Mutating a nanobody against a DUF7700 domain-containing protein

The target is a bacterial DUF7700 domain-containing protein, possibly one domain of it: MEKQTSSTTKSDPIIIEQAGMRMTVAHRQGVGGTDEGLTFDITTAGSENAGKRILRFDCFYKNPHYHVGPSGGLDAAHKMKEEGVKDSVRWTLTQLKTRFPSMVKEAGYEEIAERIDQQAIADQLTRLEPEILAKY

The starting binder is a 118-residue nanobody: QVQLQESGGGLVQPGGSLRLSCAASGSISSIFLMGWYRQVPGKERELVATIYGDRPLMFADSARGRFTISRGNAKNTVYLQMNNLKPEDTAVYYCWSYTFGDDSYETWGQGTQVTVSS

Structure prediction before any mutation:
């Protein structure tokens, strides 16, 4: 039987599901031709509205940024460097471990936000952090 | 666009086996993940298994050890082998795919009924 838990292979994505959400963490290359880095994509899951963006953290080398809510392109994105962020991946992990429900509520998904177990998400991300950083 | 078509559902006795198939068509090179969800009436869809390339990634706790996910030779088909089926496995099973890039989106099949009953 093949391994049935999340993989420790560097190329594998990490997937977390909780509270009607899916978080997908994977490395992206060739963004705008020359940018690359980890994306944390948080979308709705398990319903007819599945696949809608809730939050997205594009921890790219050149243009690290994040999105709050289902709408808006790069012009509406929050630029991490302009907000003083130096280490986009570690900053993103801190946001998700400490204020995830409030960000989900800000994104317009209050019912989902109320279902989030912040401590459980923080514990899970802490366990996965070495694997996440190894993909970087 | 990605299109997904499930098959292989049906009625089976407890302890039996079924193999579900999902054929993908359209822009299949854009697919990042494929997998299976299931839904019992009145409940949210729950993850059953996911596959990345040829590598199984995740299984629901209830499926672990009993279900296997694999990709077919043509790469556009994903299988869910379900062994030692129990009445609580009764659900509509949905094939699912996830495209990950500048835009992210999901595609769902129409669902196939699995019924485990004597």
């Amino acid at each position: 039987m093949e391994k049935q838990t999340s993989s420790t292979t560097k190329s594998d994505p990490i997937i977390i599901e909780q509270a009607g959400m899916r978080m997908t963490v994977a490395h992206r290359q060739g963004v705008g031709g020359t940018d690359e880095g980890l994306t944390f994509d948080i979308t709705t899951a398990g319903s007819e509205n599945a696949g809608k963006r809730i939050l997205r953290f594009d921890c790219f080398y050149k243009n690290p940024h994040y999105h709050v809510g289902p709408s808006g392109g790069l012009d509406a994105a929050h630029k991490m460097k302009e907000e003083g962020v130096k280490d986009s991946v570690r900053w993103t992990l801190t946001q998700l471990k400490t204020r995830f429900p409030s960000m989900v509520k800000e994104a317009g998904y209050e019912e989902i936000a109320e279902r989030i177990d912040q401590q459980a998400i923080a514990d899970q991300l802490t366990r996965l952090e070495p694997e996440i950083l190894a993909k970087y | 666009q990605v299109q997904l078509q499930e098959s292989g559902g049906g009625l089976v006795q407890p302890g039996g086996s079924l193999r579900l198939s999902c054929a993908a068509s359209g822009s299949i090179s854009s697919i990042f993940l494929m997998g299976w969800y299931r839904q019992v009436p009145g409940k949210e869809r729950e993850l059953v298994a996911t596959i990345y390339g040829d590598r199984p990634l995740m299984f629901a706790d209830s499926a672990r050890g009993r279900f296997t996910i694999s990709r077919g030779n043509a790469k556009n088909t994903v299988y869910l082998q379900m062994n030692n089926l129990k009445p609580e496995d009764t659900a509509v099973y949905y094939c699912w795919s996830y495209t990950f890039g500048d835009d992210s989106y999901e595609t769902w099949g129409q669902g196939t009924q699995v019924t485990v009953s004597s």

The site centers on the target's strands, which carry Ile15, Glu17, Arg22, Thr24, Ala26, Arg28, Thr39, Asp41 and Arg56. Loops add Asp12, Pro13 and the stretch around Gly46, and a helix adds Arg115. Residues are numbered sequentially along each chain, with no antibody scheme.

All structures and binding outcomes here are computed rather than measured. Each variant is made from, and compared with, the working design, meaning the best binder so far.

Problem. Binder Tyr52, in CDR2, rests against target Asp12 and Pro13. Is p.Tyr52Gly a predicted downgrade?

Solution. Yes, a large one. The nanobody can no longer be placed reliably on the target. Glycine removes the whole ring, which probably supports CDR2 against this target loop.

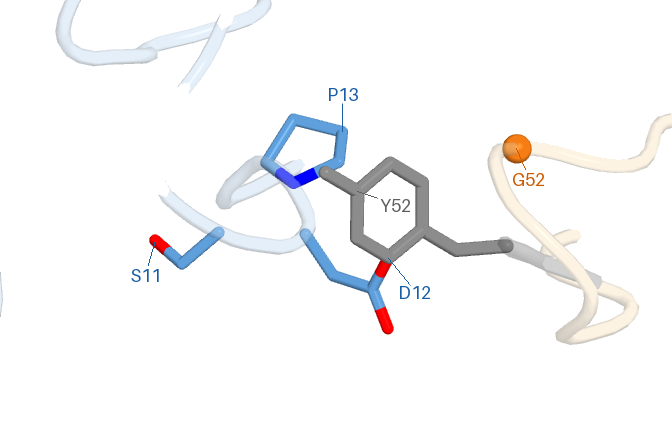
The p.Tyr52Gly site, with the old side chain in gray, the new residue in orange, and target Ser11, Asp12 and Pro13 in blue. Throughout, dashed lines are the polar contacts of just the one model drawn; some don't hold up in repeat predictions, and the text doesn't count them.

Problem. In CDR2, binder Leu57 also lies against target Asp12 and Pro13, while binder Phe59 has no consistent partner. Is a variant with p.Leu57Asn and p.Phe59Asn predicted to bind better?

Solution. No, far worse, with no dependable binding mode. Replacing two hydrophobic side chains with polar amides may cost packing at the interface or within the nanobody, but their effects cannot be separated.

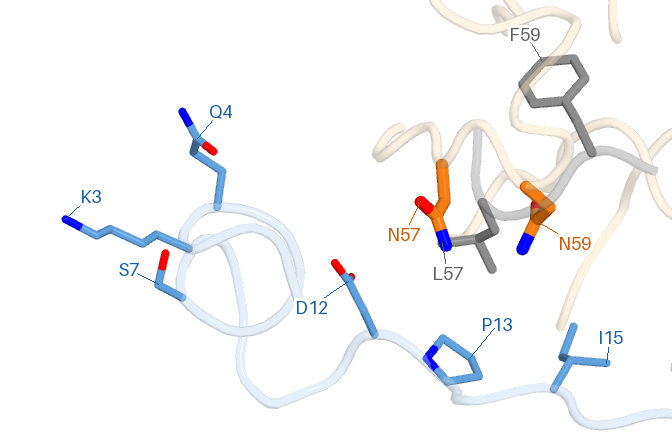
Mutations p.Leu57Asn and p.Phe59Asn, with target residues including Asp12, Pro13 and Ile15.

Problem. Binder Arg55, in CDR2, forms a salt bridge with target Asp12 and hydrogen bonds to Ser7 and Thr9. Is p.Arg55Pro predicted to be beneficial, detrimental or neutral?

Solution. Strongly detrimental, and the docking becomes uncertain. Proline offers neither charge nor hydrogen bond donors, and its ring may also strain the loop.

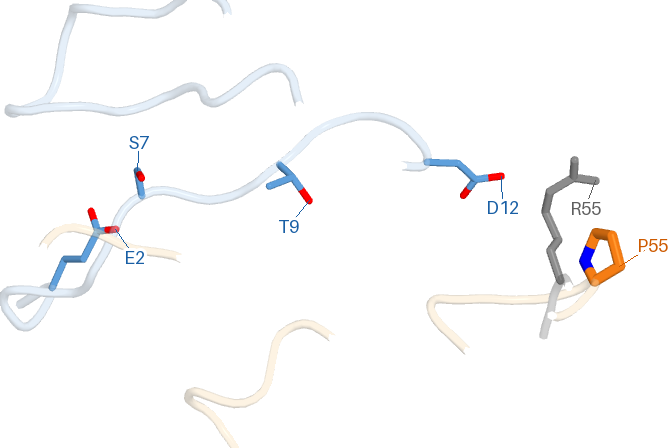
Mutation p.Arg55Pro near target Ser7, Thr9 and Asp12.

Problem. Binder Pro56, next along CDR2, makes no lasting target contact. Does p.Pro56Ser reduce predicted affinity?

Solution. Yes, it does. Serine finds no partner either, but contacts change elsewhere: binder Leu57 leaves target Pro13, and binder Phe59 replaces Met58 against target Ile15. Proline may work indirectly, by holding CDR2 in shape.

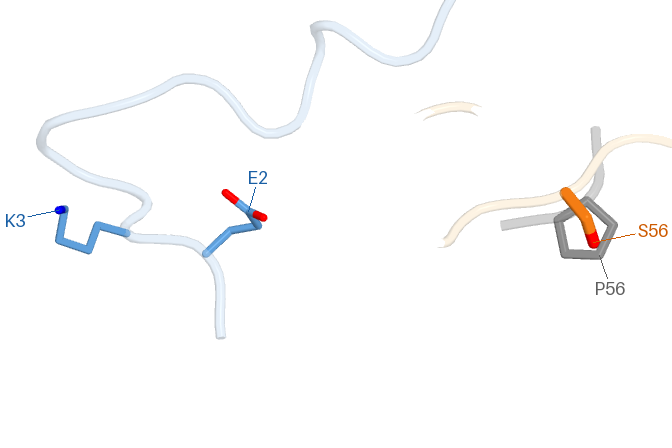
Mutation p.Pro56Ser with target Glu2 and Lys3.

Problem. In CDR3, binder Phe100 covers target Ala26, Arg28, Thr39 and Asp41, and binder Ser104 hydrogen bonds to target Asp41 and Arg56. Are p.Phe100Ser and p.Ser104His together an expected help, a hindrance or neither?

Solution. A major hindrance, leaving no trustworthy model of the complex. Serine probably leaves the strands uncovered, and histidine may crowd a small polar site. Either could be responsible.

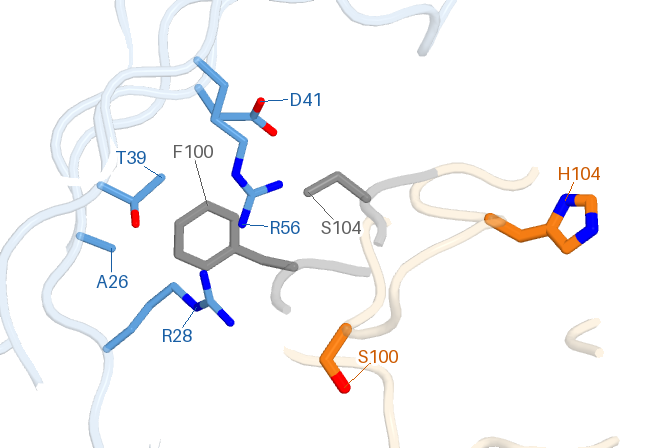
Mutations p.Phe100Ser and p.Ser104His, laid onto the earlier design's pose, with target Ala26, Arg28, Thr39, Asp41 and Arg56.

Problem. Say we make p.Arg55Gln, replacing the binder arginine that engages target Ser7, Thr9 and Asp12. Gain, loss or no real change in predicted binding?

Solution. A large loss, with no clear placement. Glutamine can hydrogen bond and lacks proline's backbone constraint, so the two results suggest that arginine's charge or reach is what matters.

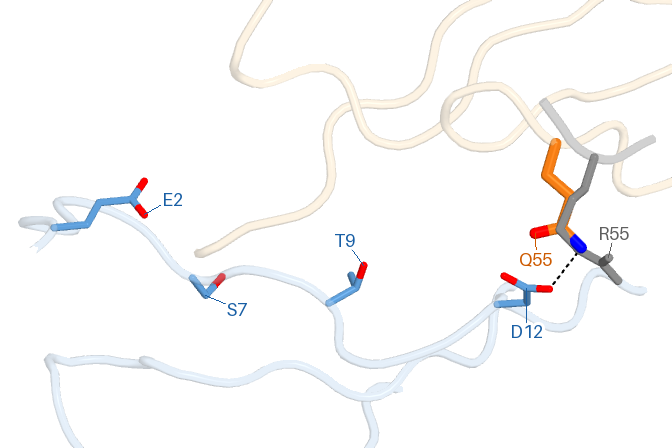
Mutation p.Arg55Gln near target Ser7, Thr9 and Asp12.

Problem. The ring of binder Phe100 spans target Ala26, Arg28, Thr39 and Asp41. Should p.Phe100Leu count as a predicted downgrade?

Solution. No, a large upgrade, and it enters the working design. Leucine keeps all those contacts except Ala26, and the backbone of binder Gly101 gains a hydrogen bond to target Arg28. Binder Phe32 and Leu57 loosen from target Pro13, and binder Ser104 loses its bond to target Arg56. A smaller hydrophobic side chain may let CDR3 settle better on the strands.

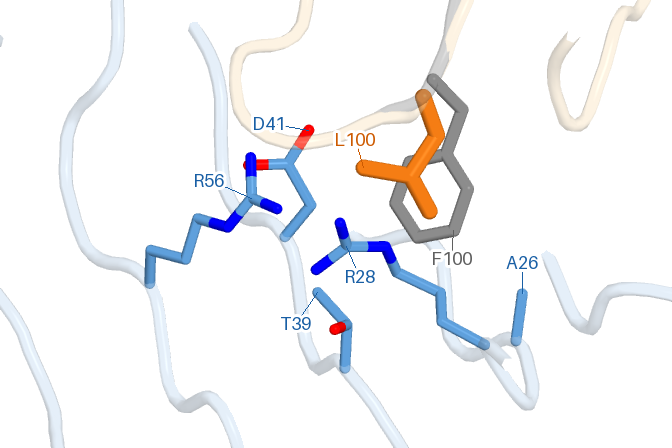
Mutation p.Phe100Leu among target Ala26, Arg28, Thr39 and Asp41.

Problem. Binder Leu100 now sits against target Arg28, Thr39 and Asp41. Is the p.Leu100Val variant predicted to be the better binder?

Solution. No, much worse, and no convincing complex emerges. Valine is shorter and branches next to the backbone, so it probably cannot reach the surface that leucine and phenylalanine both cover.

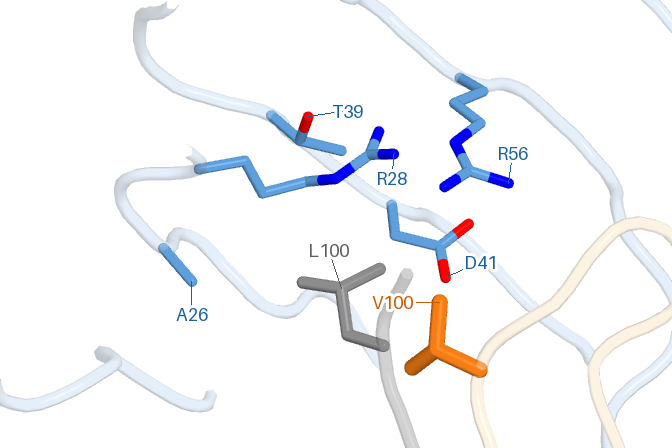
Mutation p.Leu100Val among target Ala26, Arg28, Thr39 and Asp41.

Problem. Binder Phe32, in CDR1, now lacks a stable contact, and binder Leu57 only grazes target Pro13 and Ile15. Choose a predicted label for p.Phe32Leu with p.Leu57Ile: beneficial, detrimental or neutral.

Solution. Beneficial, and both are carried forward. The nanobody shifts, bringing its Leu32, Leu33 and Ile57 against target Pro13, with Ile57 also meeting target Asp12. Binder Met58 leaves target Ile15. A closer aliphatic fit around the proline is a plausible cause, though neither mutation can be credited alone.

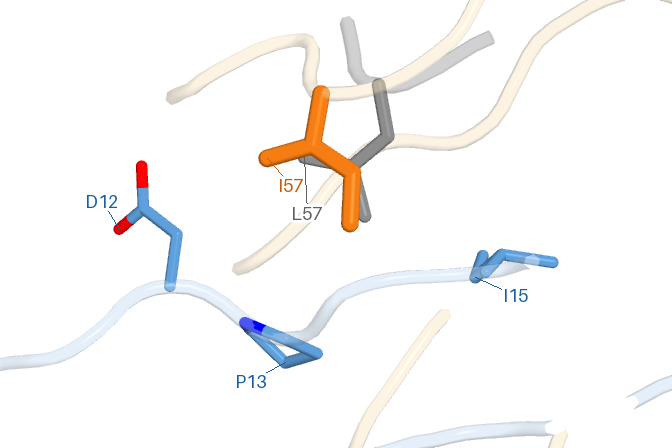
Mutation p.Leu57Ile beside target Asp12, Pro13 and Ile15.

Problem. Binder Asp103, in CDR3, only brushes target Arg56 and Ser71. Does p.Asp103Glu reduce computed affinity?

Solution. No, it stays about the same, and the mutation is not kept. Glutamate just skims target Arg56, as might be expected of a like-charged swap at the interface's edge.

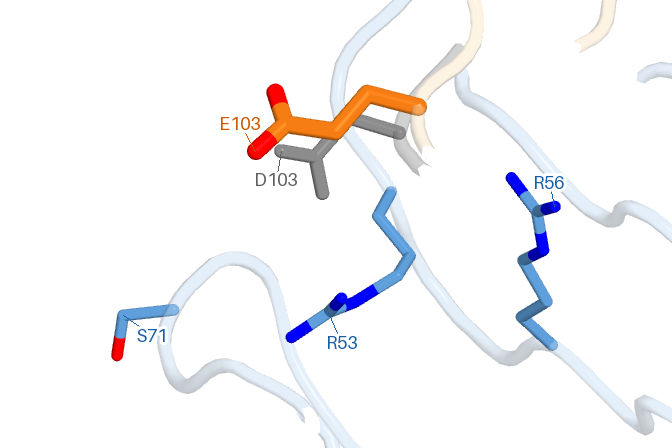
Mutation p.Asp103Glu with target Arg53, Arg56 and Ser71.

Problem. Binder Tyr52 still lies against target Asp12 and Pro13. In the present working design, is p.Tyr52Gly a predicted help, a hindrance or neither?

Solution. A hindrance, though milder than before. Glycine hardly reaches target Asp12, which also loses its salt bridge with binder Arg55 and its packing with binder Ile57. Arg55 pairs with target Glu131 instead. The ring appears to organize its neighbors as well as making its own contacts.

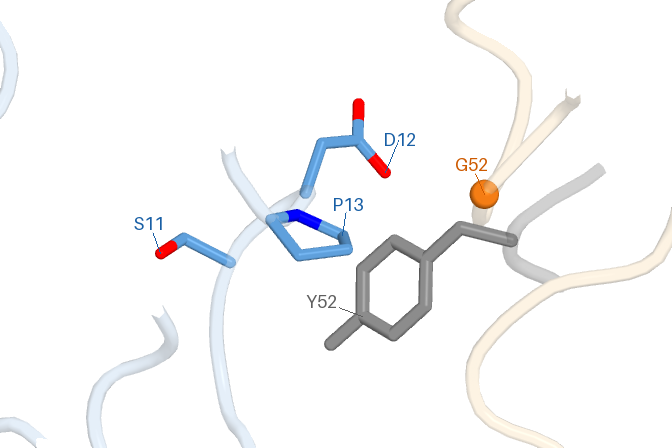
Mutation p.Tyr52Gly beside target Ser11, Asp12 and Pro13.

Problem. Binder Glu106, in CDR3, forms a salt bridge with target Arg22, touches target Gly51 and hydrogen bonds to its backbone. Say we introduce p.Glu106Asp. Gain, loss or no real change in modelled binding?

Solution. A gain, and it joins the working design. Aspartate keeps the salt bridge and gives up Gly51. Binder Leu47, Met58 and Trp96 take over from Leu33 and Thr50 around target Ile15. The shorter acid may hold the arginine while allowing a better fit there.

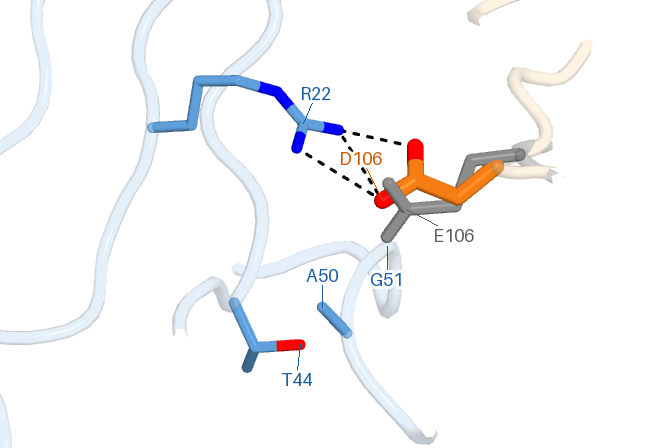
Mutation p.Glu106Asp with target Arg22, Ala50 and Gly51.

Problem. Binder Tyr98, in CDR3, rests on target Thr24 and hydrogen bonds to target Asp41. Is p.Tyr98Trp an expected downgrade?

Solution. Yes, a downgrade. Tryptophan touches both residues but makes no hydrogen bond, and binder Leu100 loses contact with target Asp41. Extra bulk seems a poor substitute for a well-placed hydroxyl.

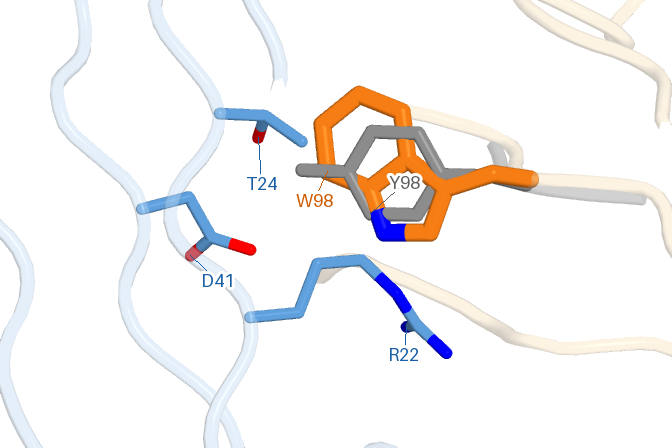
Mutation p.Tyr98Trp near target Arg22, Thr24 and Asp41.

Problem. Binder Leu33, in CDR1, contacts target Pro13, while binder Asp103 lightly touches target Arg56 and Ser71. Is a variant with p.Leu33Ile and p.Asp103Thr predicted to bind better?

Solution. No, it is comparable, so the working design stands. Ile33 reaches target Pro13 and Ile15, but binder Leu47, Met58 and Trp96 withdraw from Ile15, and binder Thr103 remains peripheral. The packing gained and lost may roughly cancel.

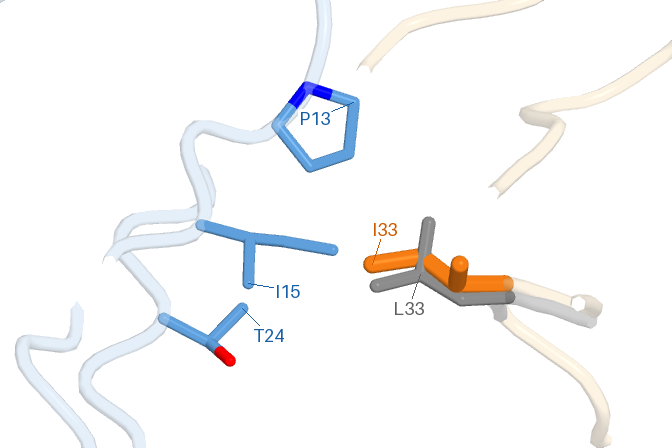
Mutation p.Leu33Ile with target Pro13, Ile15 and Thr24.

Problem. Binder Tyr52 covers target Asp12 and Pro13, and binder Asp106 pairs with target Arg22. What is the predicted verdict on p.Tyr52Thr with p.Asp106Tyr: help, hindrance or neither?

Solution. A severe hindrance. Thr52 keeps both contacts, and Tyr106 hydrogen bonds to target Arg22 and Thr43 while lying against Ala50 and Gly51. However, the Arg22 salt bridge disappears, as does one between binder Arg45 and target Glu48. Lost charge pairing may outweigh the added contacts, although the smaller residue at 52 could also contribute.

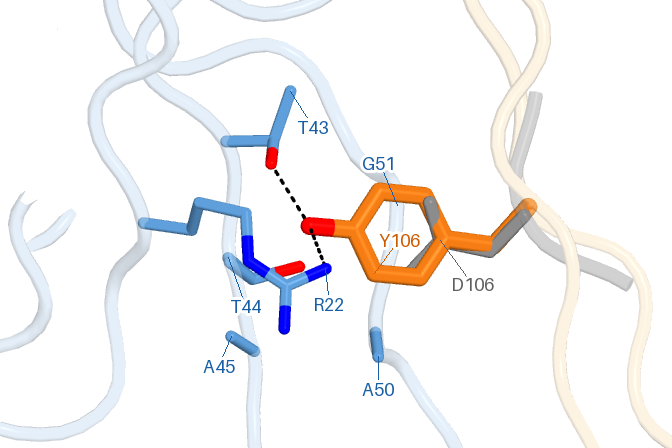
Mutation p.Asp106Tyr with target Arg22, Thr43, Ala50 and Gly51.

Problem. Binder Gly101, in CDR3, hydrogen bonds through its backbone to target Arg28 and Arg56. Does p.Gly101Glu lower predicted affinity?

Solution. No, it leaves it about as is, and glycine stays. Both backbone bonds survive, but the new acid forms no salt bridge with either arginine, which may explain why it adds nothing.

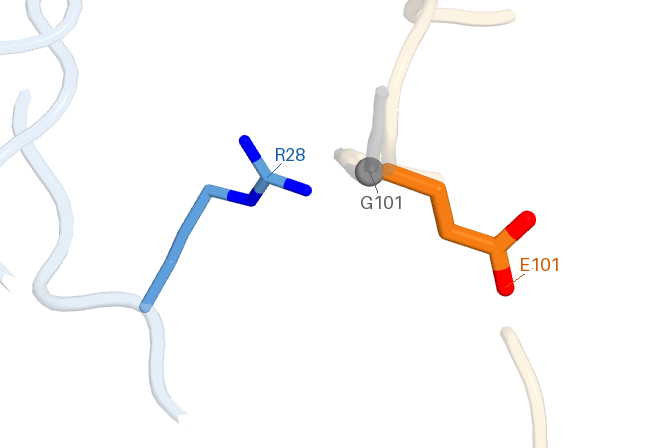
Mutation p.Gly101Glu beside target Arg28.

Problem. Say we make p.Tyr98Glu, replacing the binder tyrosine that covers target Thr24 and bonds to target Asp41. Gain, loss or no real change in computed binding?

Solution. A large loss, with the binding mode left uncertain. Glutamate removes the ring and probably sets a negative charge against target Asp41, where tyrosine can donate a hydrogen bond.

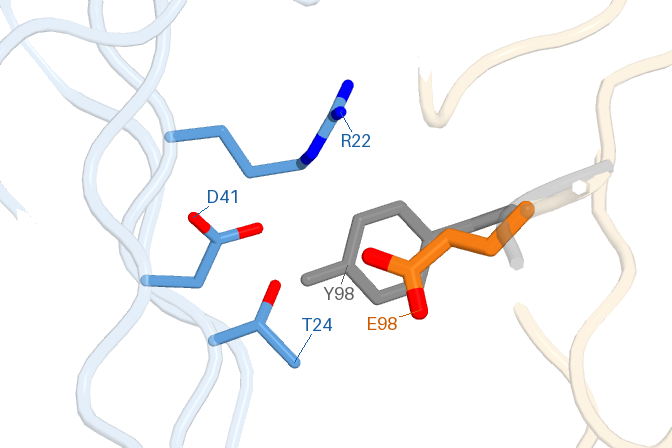
Mutation p.Tyr98Glu, laid onto the earlier design's pose, with target Arg22, Thr24 and Asp41.

Problem. Binder Tyr98 engages target Thr24 and Asp41, and binder Asp102, also in CDR3, forms a salt bridge with target Arg28. Is p.Tyr98Trp with p.Asp102Ala a predicted downgrade?

Solution. Yes, a steep one. Tryptophan again packs without the hydrogen bond. Ala102 makes a backbone bond to target Arg56 but loses the salt bridge, and binder Arg45 loses its own with target Glu48. Since p.Tyr98Trp alone costs less in the same working design, removing Asp102 probably adds to the damage.

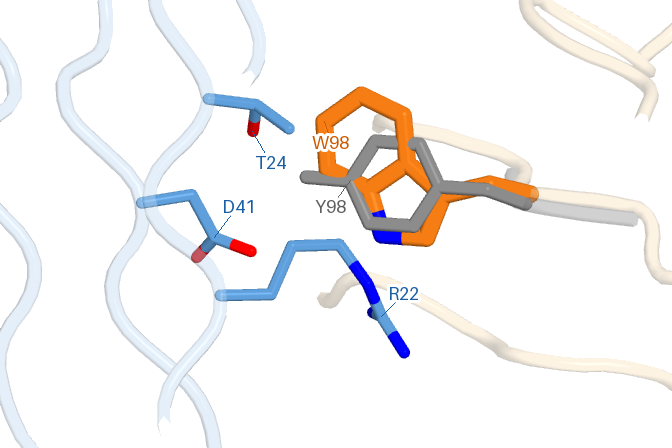
Mutation p.Tyr98Trp with target Arg22, Thr24 and Asp41.

The best design overall carries p.Phe32Leu, p.Leu57Ile, p.Phe100Leu and p.Glu106Asp. It has a confidently modelled interface and is predicted to bind far better than the start.

Its sequence is: QVQLQESGGGLVQPGGSLRLSCAASGSISSILLMGWYRQVPGKERELVATIYGDRPIMFADSARGRFTISRGNAKNTVYLQMNNLKPEDTAVYYCWSYTLGDDSYDTWGQGTQVTVSS

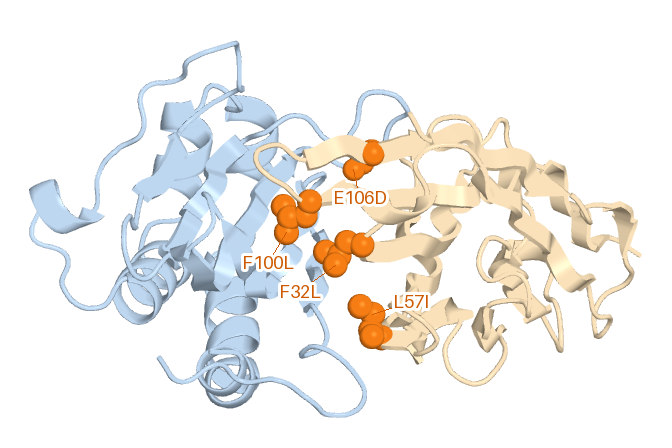
The whole final complex, with the target in pale blue, the binder in pale orange, and side chains that differ from the start as orange spheres.

On the target's strands, the predictions favor a CDR3 that combines well-sized packing with polar complementarity. Binder position 98 prefers tyrosine, whose hydroxyl meets target Asp41, and position 100 prefers leucine over phenylalanine or valine. Aspartates at 102 and 106 match target Arg28 and Arg22. Positions 101 and 103 accept the substitutions tried without predicted benefit.

Around target Asp12 and Pro13, the predictions favor binder Tyr52 for its ring, Arg55 for its long, positive side chain, and Pro56, probably for loop shape, along with aliphatic Leu32 and Ile57 as a pair. Binder framework residues Tyr37, Glu44 and Arg45 add polar contacts, though no variant tests them. The models argue against stripping the ring from 52, neutralizing the salt bridges or placing an acid opposite target Asp41. They also show that added contacts do not guarantee better predicted binding.